The target is the pyrroloquinoline quinone biosynthesis peptide chaperone PqqD from Pseudomonadota.

Target sequence: MSVVTDFHPALSPMFRLQFEPAQEAWVLLYPEGMVRLSDTAAVVLRRCDGSASVGQIIEALQREFPGAELEDDVRGFIADARQHGWVA

Starting nanobody binder (both chains numbered sequentially): QVQLQESGGGLVQAGGSLRLSCAASGNISGIVYTGWYRQAPGKEREFVASISYDGLTFYADSVKGRFTISRDNAKNTVYLQMNSLKPEDTAVYYCAVRILGGDLSRRNYAYWGQGTQVTVSS

In silico complex, binder last:
Amino acid sequence: MSVVTDFHPALSPMFRLQFEPAQEAWVLLYPEGMVRLSDTAAVVLRRCDGSASVGQIIEALQREFPGAELEDDVRGFIADARQHGWVA
Amino acid sequence: QVQLQESGGGLVQAGGSLRLSCAASGNISGIVYTGWYRQAPGKEREFVASISYDGLTFYADSVKGRFTISRDNAKNTVYLQMNSLKPEDTAVYYCAVRILGGDLSRRNYAYWGQGTQVTVSS
Repeated sequence: MSVVTDFHPALSPMFRLQFEPAQEAWVLLYPEGMVRLSDTAAVVLRRCDGSASVGQIIEALQREFPGAELEDDVRGFIADARQHGWVA
Repeated sequence: QVQLQESGGGLVQAGGSLRLSCAASGNISGIVYTGWYRQAPGKEREFVASISYDGLTFYADSVKGRFTISRDNAKNTVYLQMNSLKPEDTAVYYCAVRILGGDLSRRNYAYWGQGTQVTVSS
């Protein structure tokens, strides 16, 4: 049984999520700069607090947004975020 | 496809109040934000206030303390309570929603209402 199935992503303490009214968007802040997030990326990252597995995040988003086909996109995004060090 | 119906605009004297309503219908399950924007003649459209799907609210600095956004989920309606109105609040006010897309990278869908005129006389 691999540890990957129990991954509970949490935003790295190197980063902060912040809403920027002038950009009407969430941004990911870090010491050297910032990244503007899409609405969907922000929805996913705001749930990355270490308390839920990737599967649980997907289930929660499917309840909030019925009919949205999110699973592959969310898994791909979280894998990319992990590779870039945004989440651990 | 989302349809938005604004109402509640009108003529009011400075210091007065109005409440705008934005009723949403159609495929509304993907709404991430509902927001109010305004455009005065000769100016660019500007952000006023928004409410997120999970209840967070955001305001432009020019309206903080005077305007309140709220949502009635049973009626699929978002409200903008506008108090202490000033002549500079005169504008067409638009409701807009942003919709969660299937593509996480770049696609945000936005739908706009037709607008409602607010005129604040001195």

All structures and binding effects described here are computed predictions that await experimental testing.

## Mutant 1: V32I

The binder with V32I is predicted to roughly match the reference, meaning the best design so far, here the starting nanobody. In CDR1, V32 rests against target F65. The longer isoleucine also reaches target D39 and V43, but the added contact brings no clear benefit, and the swap is not kept.

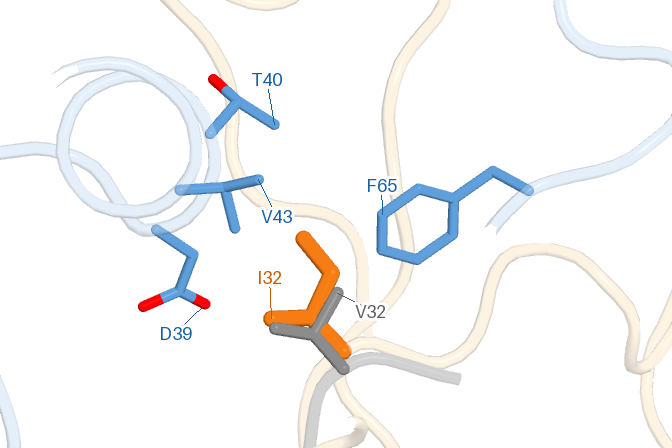
V32I near target D39, T40, V43 and F65, with the old side chain in gray, the new one in orange and target residues in blue. In every panel, a dashed line is a polar contact in that particular model; the text follows the consensus of the predictions, so the two can differ.

## Mutant 2: F58D and S105G

Versus the reference, the F58D/S105G variant is probably a far weaker binder. F58 in CDR2 lies against target F19, whereas S105 in CDR3 has no lasting contact. The mutant cannot be placed reliably on the target, so its contacts are unknown. A carboxylate is plausibly a poor partner for the F19 ring, although this pair does not separate the swaps. Both are discarded.

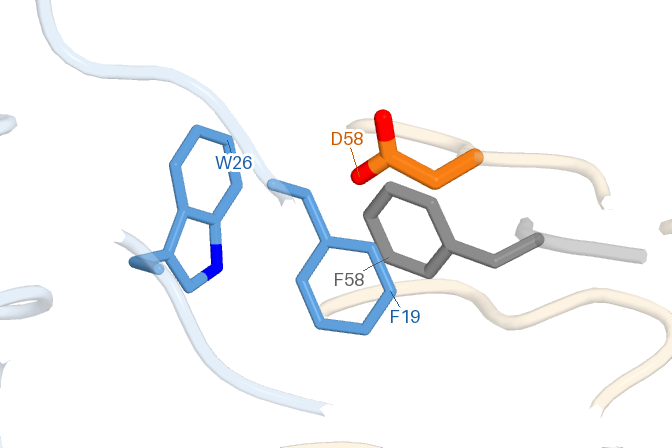
F58D with target F19 and W26.

## Mutant 3: V32I, G102R and S105G

The V32I/G102R/S105G mutant should bind the target more avidly than the reference. I32 again extends from target F65 to D39 and V43. In CDR3, R102 only grazes target D73, as the glycine did, while the backbone of G105 gains a hydrogen bond to target S38. Binder N108 adds one to the backbone of target D39.

Since V32I alone was neutral, the gain may come from a better-seated CDR3, though no single swap can be credited. This mutant becomes the reference.

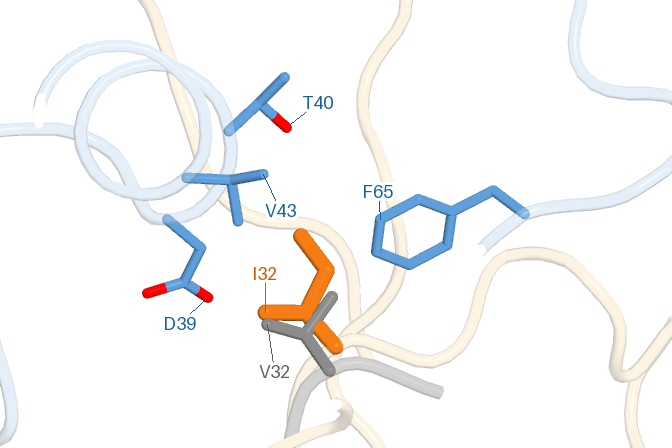
V32I with target D39, T40, V43 and F65.

## Mutant 4: G101N and L104I

The CDR3 pair G101N and L104I ranks as a winner for predicted binding. N101 preserves the glycine's backbone hydrogen bond to target T40. L104 sits against target T40, D73 and F77, and isoleucine extends this contact to A41 and V74. Binder R102 also settles against target L70. Fuller packing against this partly nonpolar helical surface may explain the gain, though the swaps are not tested apart. Both are carried forward.

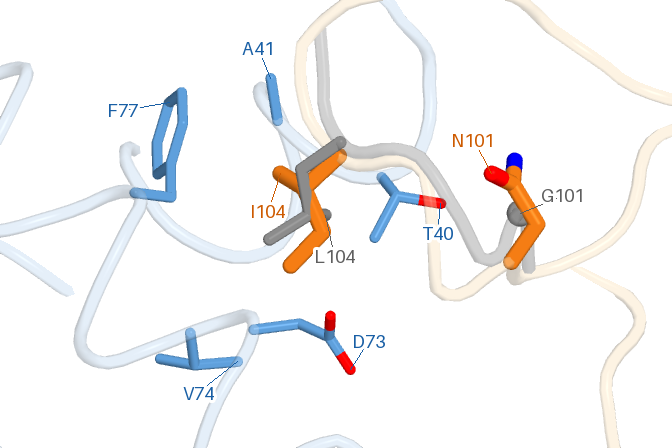
L104I and G101N with target T40, A41, D73, V74 and F77.

## Mutant 5: S29A and R102L

In this binder, S29A with R102L is predicted to reduce binding sharply. In the reference, S29 of CDR1 hydrogen-bonds to the backbone of target P66, and R102 leans on target L70 while forming a salt bridge with D73. Neither new side chain can make those polar interactions. With no dependable model of the complex, however, it is unclear whether that accounts for the loss. The reference stands.

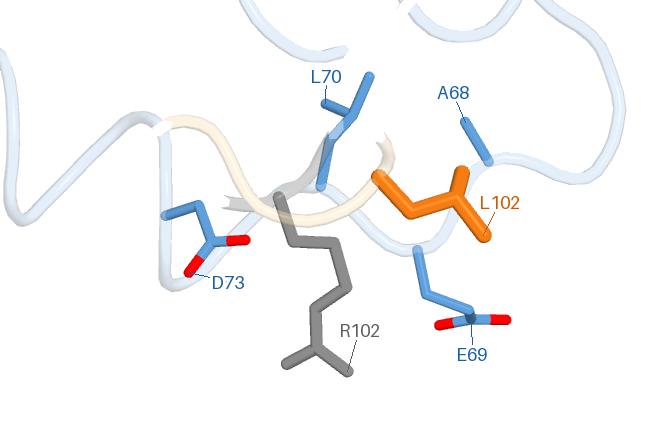
R102L with target A68, E69, L70 and D73.

## Mutant 6: S29W and I32S

The binder with S29W and I32S is expected to underperform the reference by a wide margin. W29 rests on target P66 in place of the serine's hydrogen bond. S32 hydrogen-bonds to target D39 but gives up the isoleucine's contacts with V43 and F65.

CDR3 is also affected: binder L100 gains contact with target D39, but L100 and R102 leave target L70, and I104 leaves target V74. The new hydrogen bond seems poor compensation for so much lost nonpolar packing. Neither swap is kept.

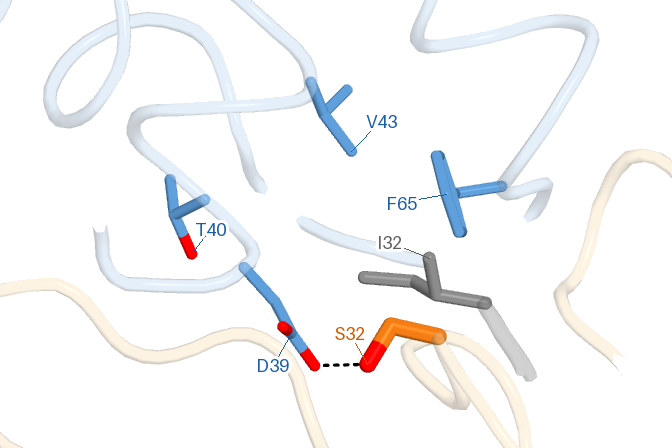
I32S with target D39, T40, V43 and F65.

## Mutant 7: Y33F, D54N and I99L

Versus the reference, the Y33F/D54N/I99L variant is probably much the weaker binder. Y33 in CDR1 contacts target F19 and D39 and hydrogen-bonds to W26, D54 in CDR2 forms a salt bridge with target R46, and I99 in CDR3 only brushes target T40. Although conservative in shape, the swaps remove a hydroxyl and a charge that the interface uses. No trustworthy pose emerges to show which change matters, and all are dropped.

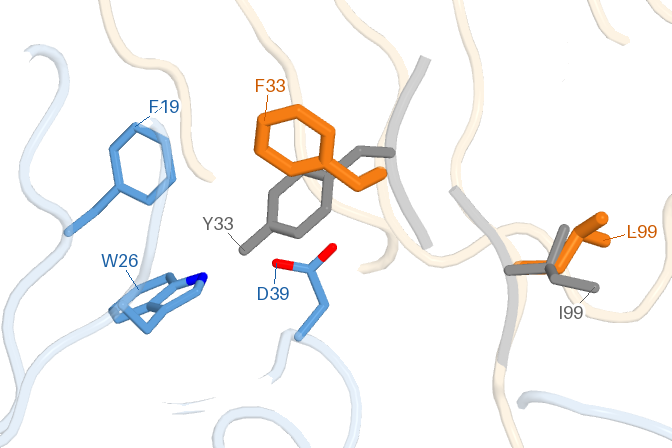
Y33F and I99L with target F19, W26 and D39.

## Mutant 8: L56D and F58L

The L56D/F58L mutant should bind the target far less avidly than the reference. In CDR2, L56 and F58 cover the target strand residues W26 and F19, respectively. The mutant's binding geometry is uncertain. Leucine at 58 is still nonpolar, whereas aspartate at 56 would put a charge against an aromatic ring, making it the likelier cause. The reference is unchanged.

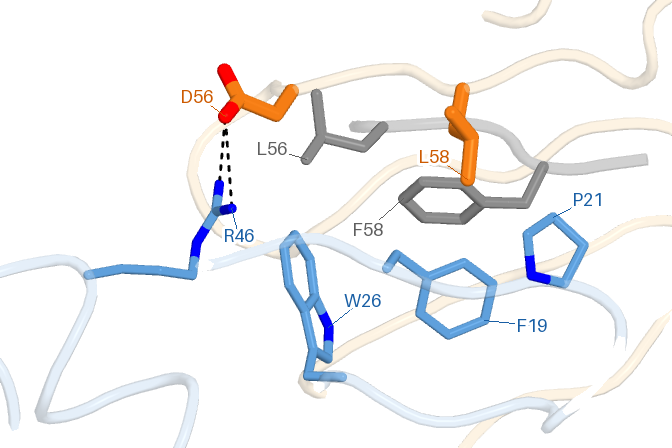
L56D and F58L with target F19, P21, W26 and R46.

## Mutant 9: I99L, R102G and I104M

The CDR3 combination I99L, R102G and I104M comes out a loser for predicted binding. Position 99 remains in marginal contact with target T40. G102 gives up the salt bridge to target D73 and most of the contact with L70. M104 keeps the isoleucine's partners, adds target V44 and takes over the backbone hydrogen bond to target S38 from binder G105. These mixed changes do not single out a cause, and none of the swaps is retained.

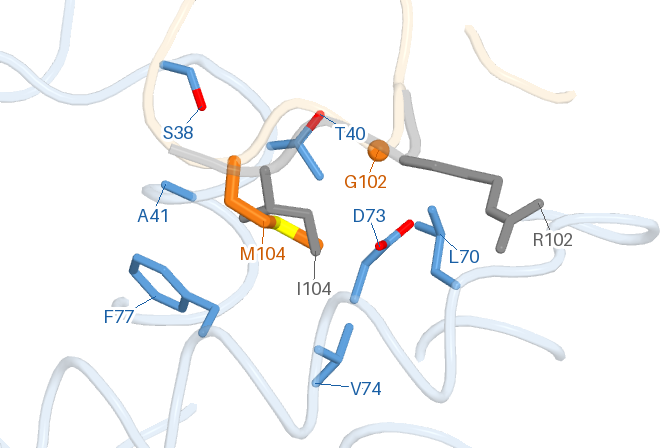
I104M and R102G with target S38, T40, A41, L70, D73, V74 and F77.

## Mutant 10: F58D

In this binder, F58D alone is computed to reduce binding severely. D58 still touches target F19, but offers a charged group where the phenylalanine offered a nonpolar face. Binder Y37 loses its hydrogen bond to target E24, and binder S29 loses its bond to target P66. Framework residue F47 gains contact with target P21, and the bond to target S38 passes from binder G105 to I104.

The cost of shielding a carboxylate from water beside F19 is a likely explanation, and it could also account for mutant 2. F58 stays.

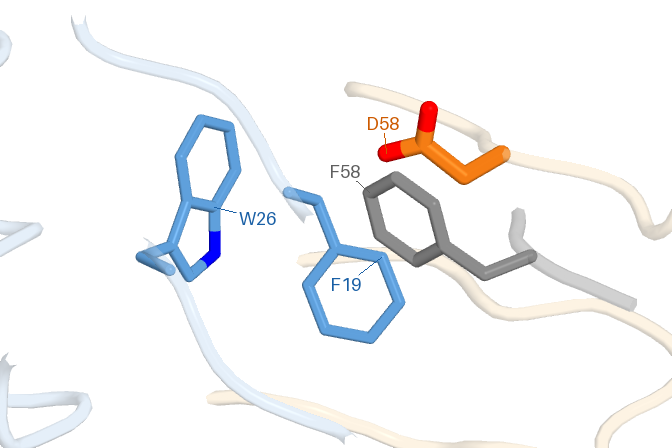
F58D with target F19 and W26.

## Mutant 11: Y33R and R107P

The binder with Y33R and R107P is predicted to outbind the reference. R33 keeps the tyrosine's contact with target F19 and exchanges the W26 hydrogen bond for salt bridges to target E24 and D39. In CDR3, R107 only skims target S38, and proline makes no persistent contact.

Binder F47 and F58 gain contact with target P21 and W26, respectively, and the I104 backbone bonds to target S38. Binder R98 loses its links to target D39 and the E24 backbone, and binder S29 releases target P66. Arginine appears well suited to this acidic site, although proline may also help by stiffening the loop. Both swaps enter the reference.

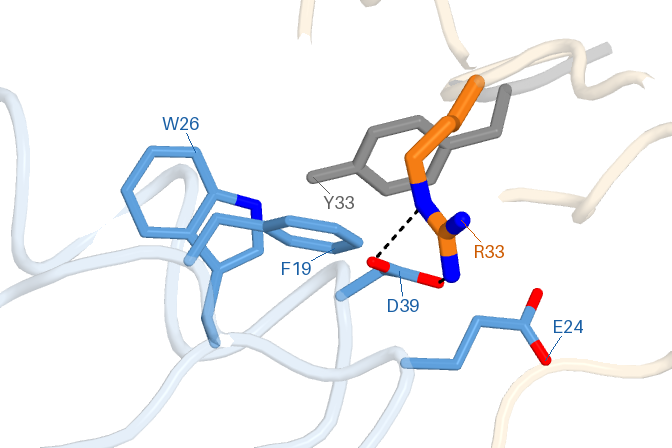
Y33R with target F19, E24, W26 and D39.

## Mutant 12: R102G and I104M

Versus the reference, the R102G/I104M variant is probably an equally good binder. Glycine forfeits the arginine's salt bridge to target D73 and its hydrogen bond to the E69 backbone. M104 reproduces the contacts of I104, which now include target V44, and binder N101 adds a hydrogen bond to target T40.

The salt bridge thus seems dispensable here. The comparison casts suspicion on I99L in mutant 9, but the reference has changed in between. The swaps are not adopted.

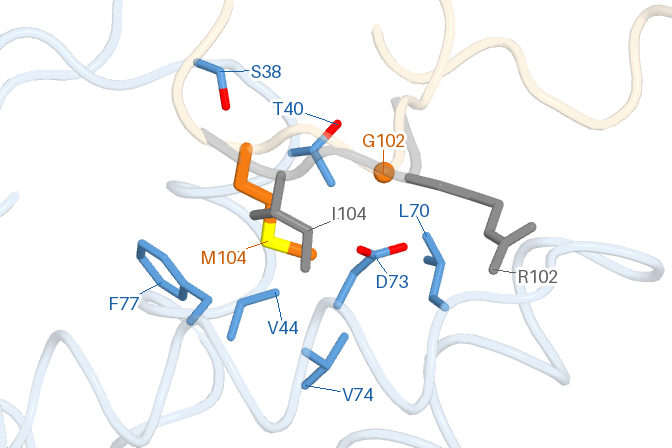
I104M and R102G with target S38, T40, V44, L70, D73, V74 and F77.

## Mutant 13: L100H and R106N

The L100H/R106N mutant should bind the target much less avidly than the reference. In CDR3, L100 nestles among target T40, F65 and L70, whereas histidine retains only F65. Position 106 hardly meets target S38 with either side chain. Binder R102 also loses its salt bridge to target D73, and I104 loses target V44. A flat, polar ring probably fills this largely hydrophobic site poorly, though R106N may contribute. Both swaps are rejected.

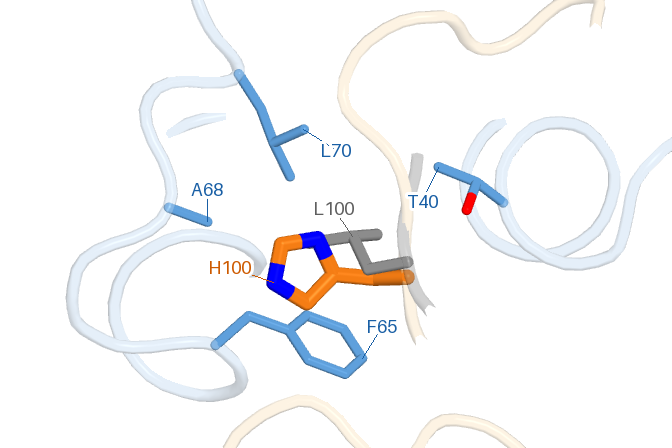
L100H with target T40, F65, A68 and L70.

## Mutant 14: R33K, Y53D and R102S

The combination R33K, Y53D and R102S ranks as a heavy loser for predicted binding. In the reference, R33 bridges target E24 and D39, Y53 in CDR2 lies across target V43, E64 and F65, and R102 engages target E69 and D73.

The mutant has no reliable pose, so any explanation is tentative. Aspartate at 53 removes a broad ring and could be repelled by target E64, while lysine may span the acidic pair less well than arginine. The reference stands.

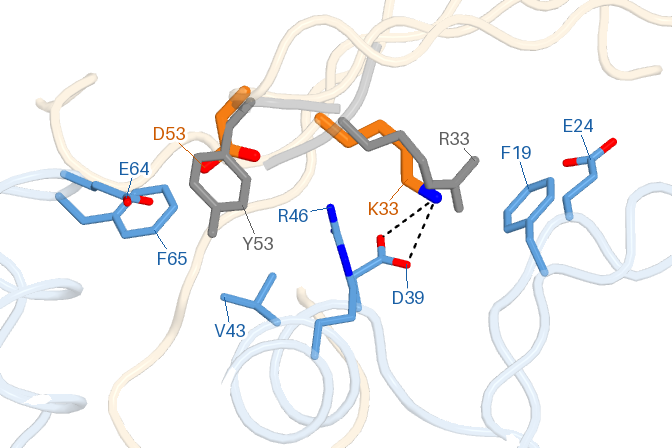
Y53D and R33K with target F19, E24, D39, V43, R46, E64 and F65.

## Mutant 15: F58L and I104L

In this binder, F58L with I104L is not expected to alter binding appreciably. L58 covers target F19 and W26 as the phenylalanine does. L104 loses target D73 and V74 but keeps T40, A41, V44, F77 and the backbone bond to S38. Position 58 apparently needs a nonpolar side chain but not necessarily a ring, which strengthens the case against L56D in mutant 8. Neither swap is carried forward.

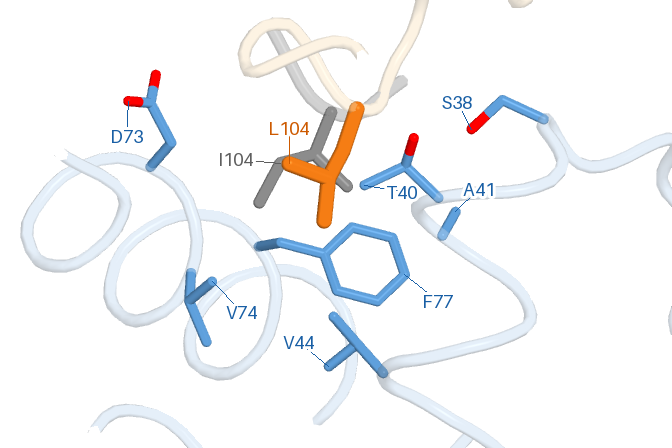
I104L with target S38, T40, A41, V44, D73, V74 and F77.

## Mutant 16: S52T

The binder with S52T is predicted to outbind the reference. S52 in CDR2 has no sustained target contact, and threonine just reaches target W26. Binder N101 gains a hydrogen bond to target T40, while I104 loses target V44. The added methyl group might steady CDR2 beside W26, but these small changes do not clearly explain the gain. The swap is kept.

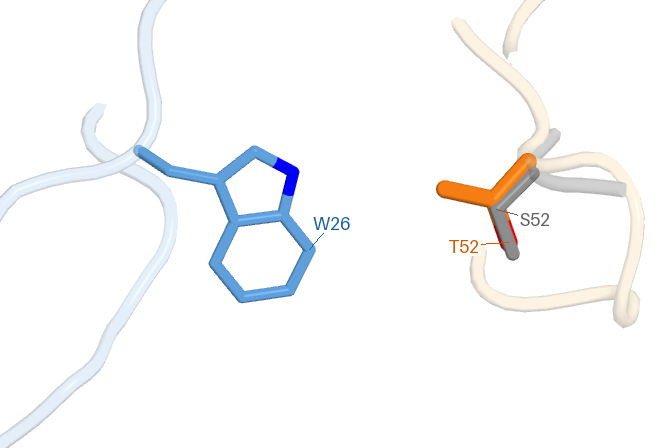
S52T with target W26.

## Overall design and target preferences

Mutant 16 is the best design, carrying V32I, Y33R, S52T, G101N, G102R, L104I, S105G and R107P. Its interface is modelled with confidence, and its predicted binding is far better than that of the starting nanobody.

Final sequence: QVQLQESGGGLVQAGGSLRLSCAASGNISGIIRTGWYRQAPGKEREFVASITYDGLTFYADSVKGRFTISRDNAKNTVYLQMNSLKPEDTAVYYCAVRILNRDIGRPNYAYWGQGTQVTVSS

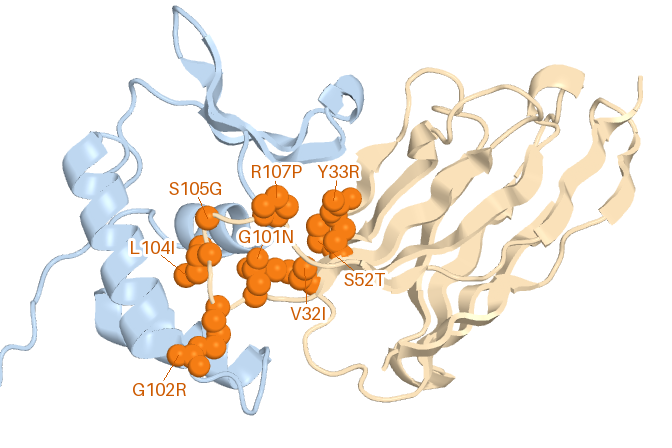
The final complex, with the target in pale blue, the binder in pale orange and side chains that differ from the start as orange spheres.

The predictions favor nonpolar coverage of the target's helical surface and the adjoining F65. Binder I32 lies against target V43, Y53 against V43 and F65, and L100 against T40, F65 and L70. Binder position 104 meets target A41 and F77 and appears to accept isoleucine, leucine or methionine. On the target's strands, F19 and W26 are best covered by leucine at binder position 56 and phenylalanine or leucine at 58, with threonine preferred over serine nearby at 52.

The favored polar arrangement sets binder R33 against target E24 and D39, with binder Y37 and R98 also engaging E24, and pairs binder D54 with target R46. CDR3 adds hydrogen bonds along target S38 to T40 through N101, I104 and N108. The salt bridge from binder R102 to target D73 and the bond from binder S29 to target P66 seem less essential.

The clearest swap to avoid is aspartate at binder position 58. The predictions also disfavor aspartate at 53 or 56, serine at 32 and histidine at 100, although each was tested only alongside other swaps.